# Minibinder design against a DUF3861 protein

The target is a DUF3861 domain-containing protein from Desulfobaculum bizertense, and the sequence used may be one domain of it. Its binding site is a mostly helical surface where hydrophobic side chains lie among lysines, with loops at the edges.

Target sequence: MKHTYRVALKELALSQKGAGRSLQFEFGSHDDVFAILERLSGNDALDEDTRAALIVGVKTLGSALLSNPKSPEMSQLLPHFKGLMMELKAVFTENP

Starting design, an 89-residue minibinder: GEEFDRILALLSAAVADYGGFSDNLDEIFDALDAVIEAARDEEDVDEELDALDSALAEAFEDDPGAREAFRDLLEDLREEGKKRLVESQ

Predicted starting complex, target first:
Amino acid sequence: MKHTYRVALKELALSQKGAGRSLQFEFGSHDDVFAILERLSGNDALDEDTRAALIVGVKTLGSALLSNPKSPEMSQLLPHFKGLMMELKAVFTENP
Amino acid sequence: GEEFDRILALLSAAVADYGGFSDNLDEIFDALDAVIEAARDEEDVDEELDALDSALAEAFEDDPGAREAFRDLLEDLREEGKKRLVESQ
Repeated sequence: MKHTYRVALKELALSQKGAGRSLQFEFGSHDDVFAILERLSGNDALDEDTRAALIVGVKTLGSALLSNPKSPEMSQLLPHFKGLMMELKAVFTENP
Repeated sequence: GEEFDRILALLSAAVADYGGFSDNLDEIFDALDAVIEAARDEEDVDEELDALDSALAEAFEDDPGAREAFRDLLEDLREEGKKRLVESQ
């Protein structure tokens, strides 16, 4: 695993005082997620928040699935994850 | 059997996840397809796994952790592929 990341999720207050709930967790990836986001920053089809959500989302999902290689439940999801990843790569890559 | 298919799905998903948006994965997916076809035809998959091993080693030569993980999965596929072939006969 080349990279380890920490994700922090914090619920934002909508209209009232009081701190939102939060959680954090760590995940590893072969990829430099920030380099990917920088490379994709010129893509005009999607705004910056949407790109970050898609990339961080798929990388955290992949880490969870691939870190449980003997789980039958996670194995059932693997073909769907592969398909999603291939489609996302097609959305974000220019024709070579 | 079921274990062969599970490990193959795991390897395929791991490859799809690695490299982010790298263009170097087409030859790997071609080799994976050849393994799938040989297994579907109830043939020995060793030659196809050798080709896949070579494609993975070339694509990930700069990442020994990835190469080790892929090699471990390939060893499991070889073992399960032999079991699958014996059971089909």

All structures here are models, and every gain, loss or lack of change is a computed estimate, not a measurement. Each variant is built on the current lead, initially the starting design, and compared with it.

## Helix 1 and the loop contact at target H30

Variant 1 is D17→I. In binder helix 1, D17 forms a salt bridge and a backbone hydrogen bond with target K59 and packs against target L66 and F81. Predicted affinity falls sharply, and the model cannot place the binder with confidence. Isoleucine might suit the hydrophobic neighbors, but it cannot pair with the lysine, which probably helps fix the orientation of the helix.

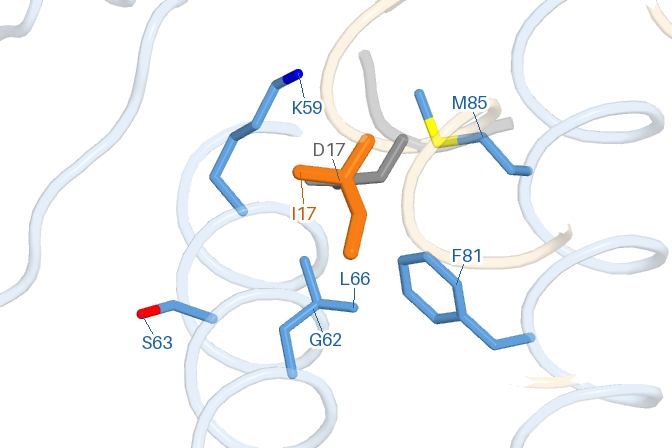
D17→I beside target K59, L66 and F81, with the old side chain in gray, the new one in orange and target residues in blue. Throughout, dashed lines are the polar contacts of just the one model drawn; a bond that most other predictions lack is treated as absent in the text.

Variant 2 combines R6→M and Y18→T in helix 1. Binder R6 hydrogen-bonds to the backbone of target P69 and rests on target S75, while binder Y18 lies against target H30. The pair is predicted to be deleterious. Both replacements only graze the target, although binder L10 gains contact with target L66. Losing either the arginine's hydrogen bond or the aromatic packing could be responsible.

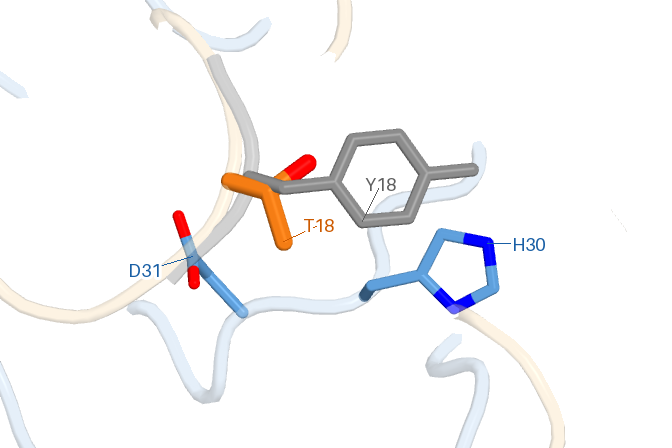
Y18→T near target H30 and D31.

Variant 3, D63→E, lengthens a binder loop residue that hydrogen-bonds to and packs against target H30. Predicted affinity is essentially unchanged, so the lead stays. E63 makes no lasting target contact, while binder A9 picks up target L78. The aspartate's interaction seems either modest in value or easily offset.

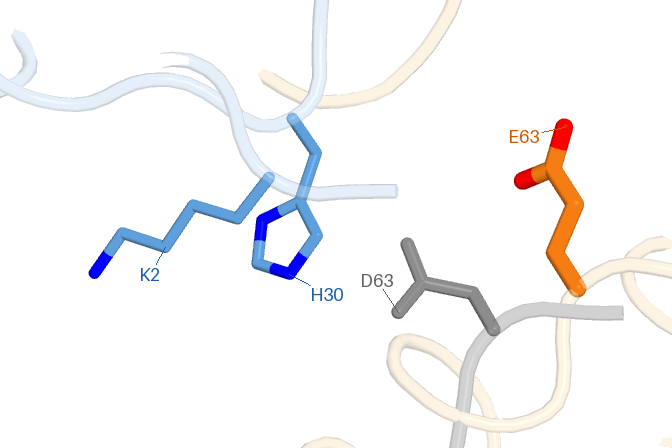
D63→E with target K2 and H30.

Variant 4 is L10→W, at a helix 1 position touching target P69 and L78. The mutation is predicted to be neutral and is not kept. Tryptophan retains both contacts and adds packing and a hydrogen bond with target L66, the latter to its backbone. There appears to be room for a large ring here, but little reward for it.

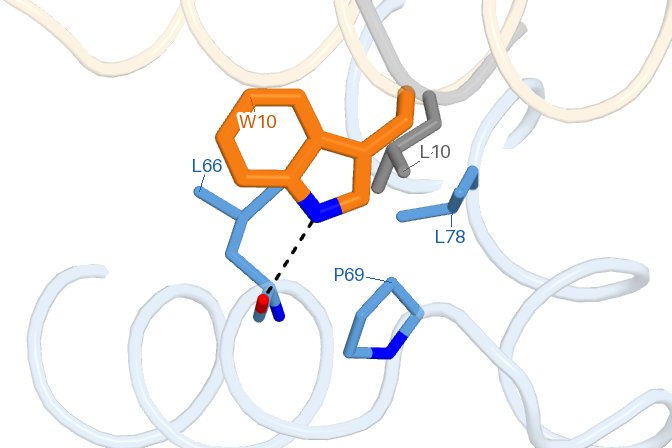
L10→W among target L66, P69 and L78.

## Helix 2 and target K89

Variant 5, L25→M, changes a residue in binder helix 2 that only brushes target K89. It comes out level with the current lead in the prediction and is set aside. Methionine finds no stable contact. Elsewhere, binder A13 and A16 meet target F81 and binder D17 meets target G62, while binder A13 leaves target L78 and binder F21 leaves target K89. These exchanges may roughly cancel.

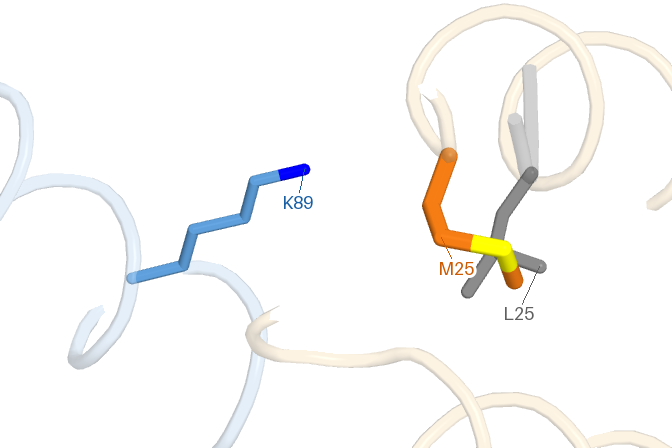
L25→M near target K89.

Variant 6 tries L25→V at the same position on the fringe of target K89. Predicted affinity rises, and this becomes the current lead. Valine packs against the lysine, presumably along its hydrocarbon stem. The new contacts with target F81 and G62 seen with methionine recur, so they are unlikely to explain the gain alone, and a few others loosen. The compact branched side chain may simply fit beside target K89 better.

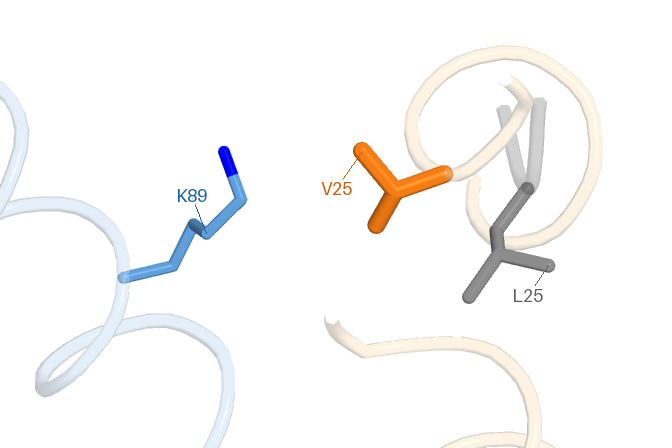
L25→V next to target K89.

## Helix 1 along target K59, F81 and K82

Variant 7 is S12→P, where the binder's serine now makes only a glancing contact with target K82. It scores below the current lead in the prediction. Proline does pack against that lysine, and hydrogen bonds appear from binder A16 to target K89 and from binder Y18 to target H30, though binder A13 and A16 leave target F81. Proline lacks the amide hydrogen a helix needs, so strain in helix 1 may outweigh the additions.

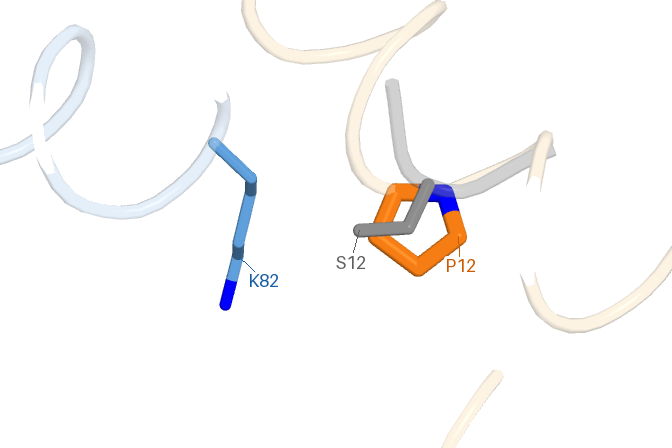
S12→P beside target K82.

Variant 8 pairs D17→S with F60→M. Binder D17 bridges to target K59 and packs on target G62 and L66, while F60, in binder helix 3, touches target H30. Predicted affinity drops steeply. The binder shifts on the target: S17 keeps only the backbone hydrogen bond to target K59, and M60 has no consistent contact. The missing salt bridge is a plausible cause, as in variant 1, but the phenylalanine may matter too.

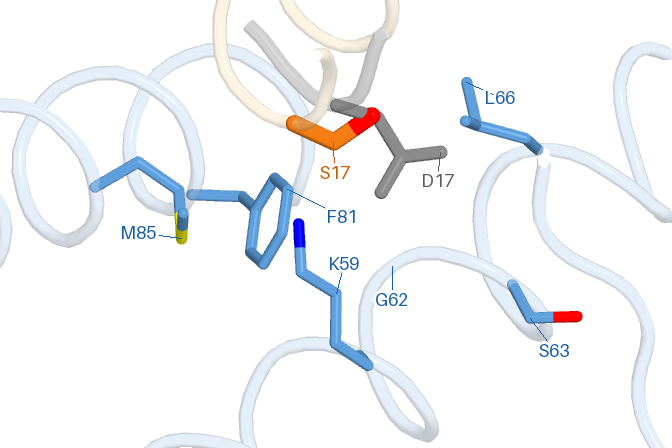
D17→S with target K59, G62, L66 and F81.

Variant 9, A13→L, enlarges a helix 1 residue that sits against target F81. It comes out behind in the prediction. Leucine reaches target L65, L66, L78 and F81, but neighboring binder A14 loses target L66. Although the chemistry matches, the extra bulk may prop the helix away from a surface that alanine lets it approach closely.

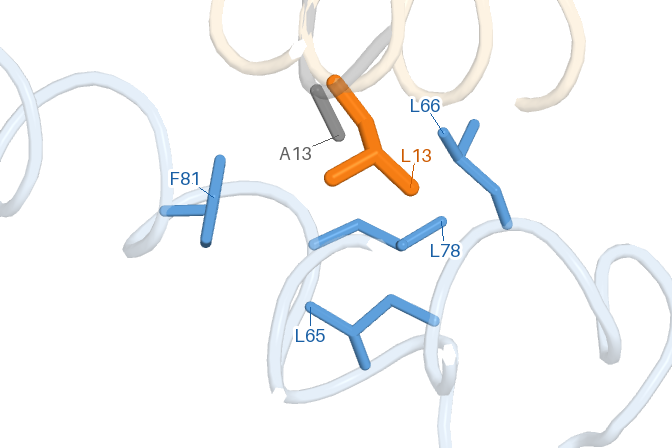
A13→L among target L65, L66, L78 and F81.

Variant 10 combines S12→G and A69→D. Binder S12 skims target K82, and A69, in binder helix 4, has no regular target contact. Together they are predicted to be beneficial, and both enter the current lead. Neither new residue gains a contact, so the cause is unclear and cannot be assigned to one of them. Elsewhere, binder G20 gains a backbone hydrogen bond to target R39, binder D17 trades target G62 for F81, and binder R6 approaches the like-charged target K70. Binder A13 and A16 leave target F81, as in variant 7, so that loss need not be costly.

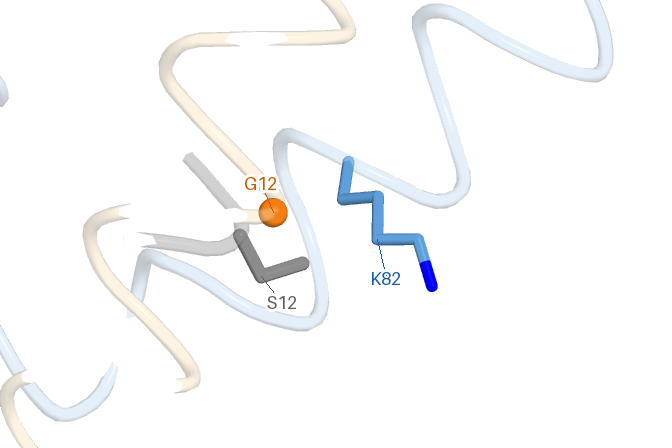
S12→G near target K82.

## The end of helix 1 and the following loop

Variant 11, Y18→F, removes the hydroxyl from the binder ring that packs against target H30. Predicted affinity falls a long way. Phenylalanine still touches the histidine, and binder D69 now hydrogen-bonds to it. However, binder D63 stops packing there and binder G20 loses its bond to target R39. The hydroxyl may help organize this polar edge, though the contacts do not fully explain so large an effect.

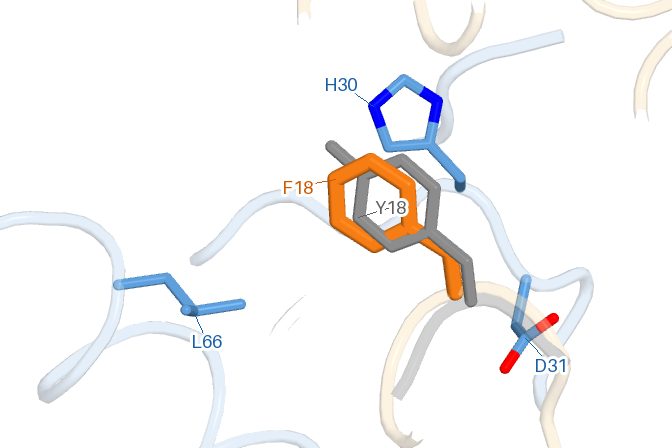
Y18→F with target H30, D31 and L66.

Variant 12 introduces D17→P and D23→P. Binder D17 pairs with target K59 and packs on target L66 and F81, while D23, in binder helix 2, forms a salt bridge with target K89. The combination is predicted to be strongly deleterious, and no reliable binding arrangement emerges. It removes both charge pairs and puts proline into two helices, so electrostatics and backbone shape may both suffer.

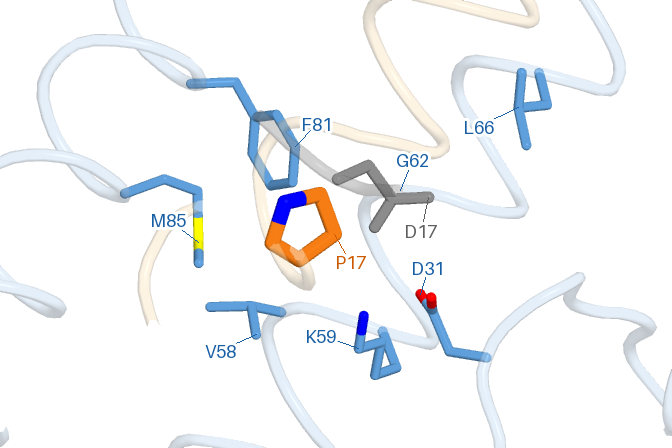
D17→P near target K59, L66 and F81.

Variant 13 is A16→Q with F29→L. Binder A16 lies against target K82 and M85, and F29, in binder helix 2, against target K82 and M86. The variant ends up behind the current lead in the prediction. Glutamine adds packing on target M86 and hydrogen bonds to target K89, while leucine hardly reaches target K82. Binder S22 and D23 lose their polar links to target K89, and binder G20 switches to it from target R39. Glutamine may displace better partners of the lysine, or the lost aromatic packing may be the cost.

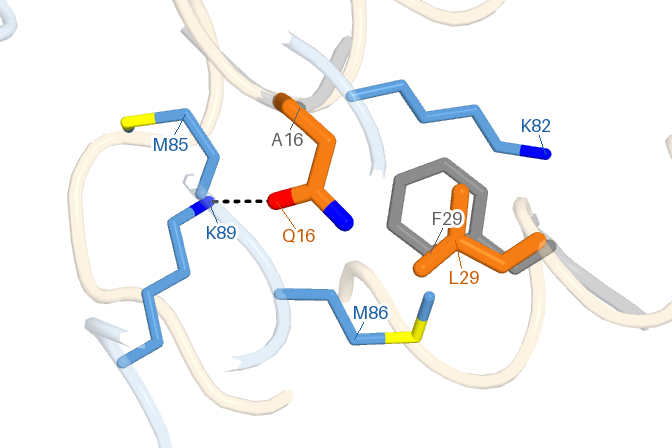
A16→Q and F29→L with target K82, M85, M86 and K89.

Variant 14 combines F21→W and A66→S. The binder's loop residue F21 nests among target M85, L88, K89 and F92, and A66, in binder helix 4, touches target H30. Predicted affinity falls markedly. Tryptophan extends to target I36 and I55, while serine keeps only a faint contact with target H30. The links from binder G20 to target R39 and from binder S22 and D23 to target K89 disappear. The larger ring may push the loop out of position, though the serine's share is unknown.

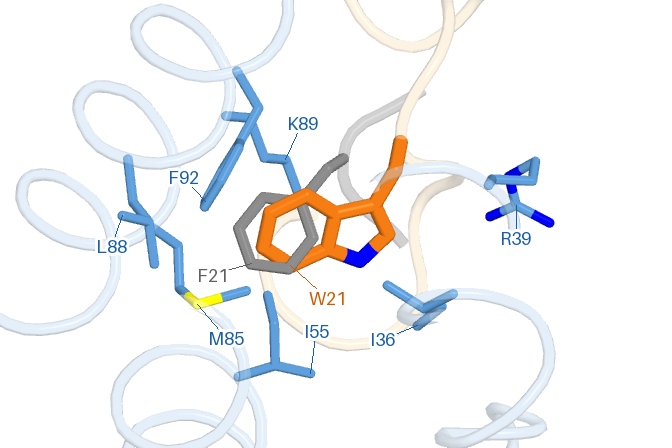
F21→W among target I36, I55, M85, L88, K89 and F92.

## Around target L78 and H30

Variant 15 is A9→D, at a helix 1 position resting on target L78. It scores above the current lead in the prediction and replaces it. Aspartate keeps that contact and adds target P79, while binder F21 gains target L40. No salt bridge appears for D9. Slightly broader packing could explain the gain, perhaps helped by negative charge near a lysine-rich surface.

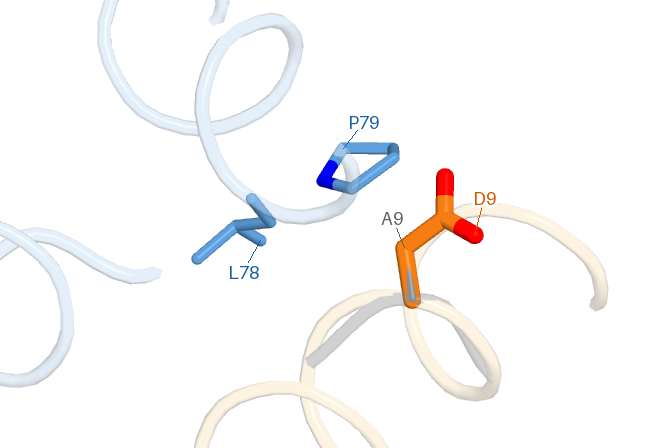
A9→D against target L78 and P79.

Variant 16 pairs L10→F with Y18→F. Binder L10 touches target P69 and L78, and binder Y18 touches target H30. Predicted affinity falls. F10 adds target L66 and F18 stays on the histidine, but binder D63 again stops packing on target H30, and binder F21 loses target L40. Given variant 11, the missing hydroxyl is the likelier cause.

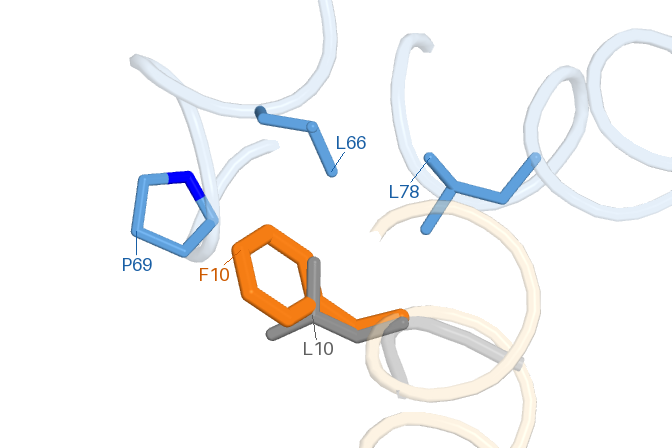
L10→F with target L66, P69 and L78.

Variant 17, Y18→H, puts a smaller polar ring in place of the binder tyrosine packed on target H30. It comes out far behind in the prediction. H18 both packs on and hydrogen-bonds to that histidine, yet binder D63 loses its packing there. Binder F21 also trades target L40 for I55 and takes over from binder G20 in bonding to target R39. Since phenylalanine fares poorly too, the position seems to need tyrosine's particular combination of reach and polarity.

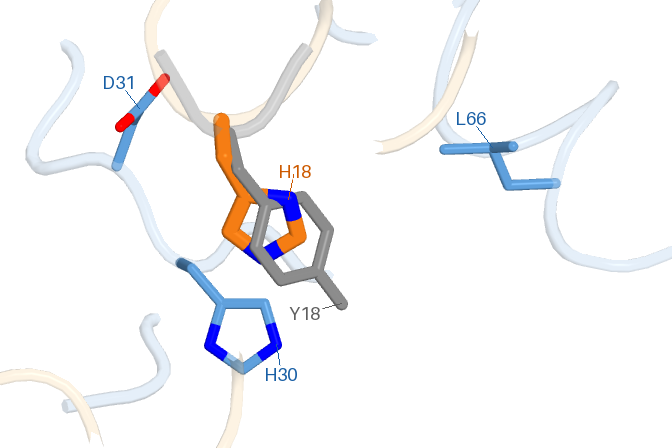
Y18→H near target H30, D31 and L66.

Variant 18 makes L10→F alone, replacing the binder leucine on target P69 and L78. Predicted affinity holds about steady, and the lead is retained. Like tryptophan, phenylalanine adds target L66 without an evident benefit. This supports attributing the decline in variant 16 to Y18→F.

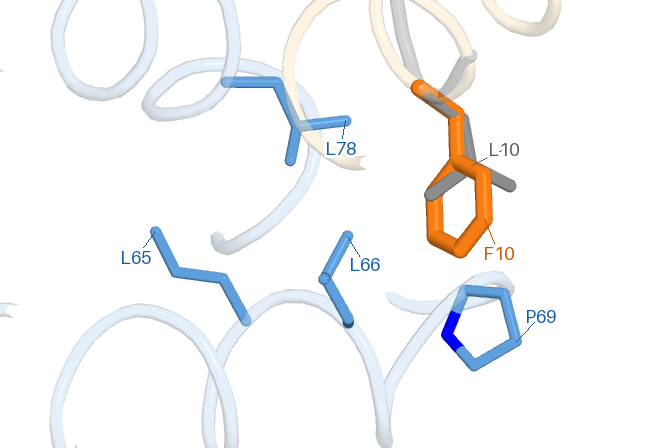
L10→F among target L65, L66, P69 and L78.

## The resulting interface

The best design overall is variant 15, which carries A9→D, S12→G, L25→V and A69→D. It comes out far ahead of the starting design in the prediction, with a confidently modelled interface.

Final sequence: GEEFDRILDLLGAAVADYGGFSDNVDEIFDALDAVIEAARDEEDVDEELDALDSALAEAFEDDPGAREDFRDLLEDLREEGKKRLVESQ

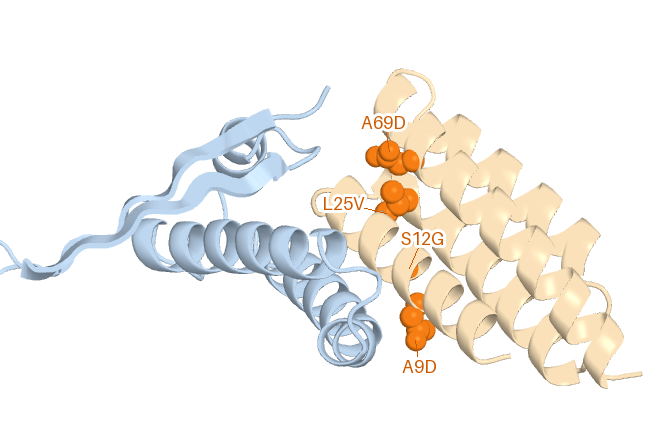
The final complex, with the target in pale blue, the binder in pale orange and side chains that differ from the start as orange spheres.

The predictions favor a binder that lays helix 1 across target L66, L78 and F81, with aspartate at binder position 17 pairing with target K59 and tyrosine at 18 against target H30. In the following loop, binder F21 sits among target I36, L40, M85, L88, K89 and F92. Around it, binder G20 bonds to target R39, and binder S22, D23 and D26 engage target K89. Binder R6 and F29 supply contacts with target P69 and K82, although neither is varied alone.

Modest side chains are favored along the contact face: aspartate at binder position 9, alanine at 13 and valine at 25. Glycine at 12 and aspartate at 69 are supported only as a pair. Binder position 10 accepts leucine or a large aromatic about equally, and 63 accepts either acid.

The models argue against replacing binder D17 or Y18, inserting proline into the contacting helices and enlarging binder A13, and less certainly against added bulk at 16 or 21. Extra contacts from a larger residue often bring no predicted gain here, especially when neighboring polar links are lost.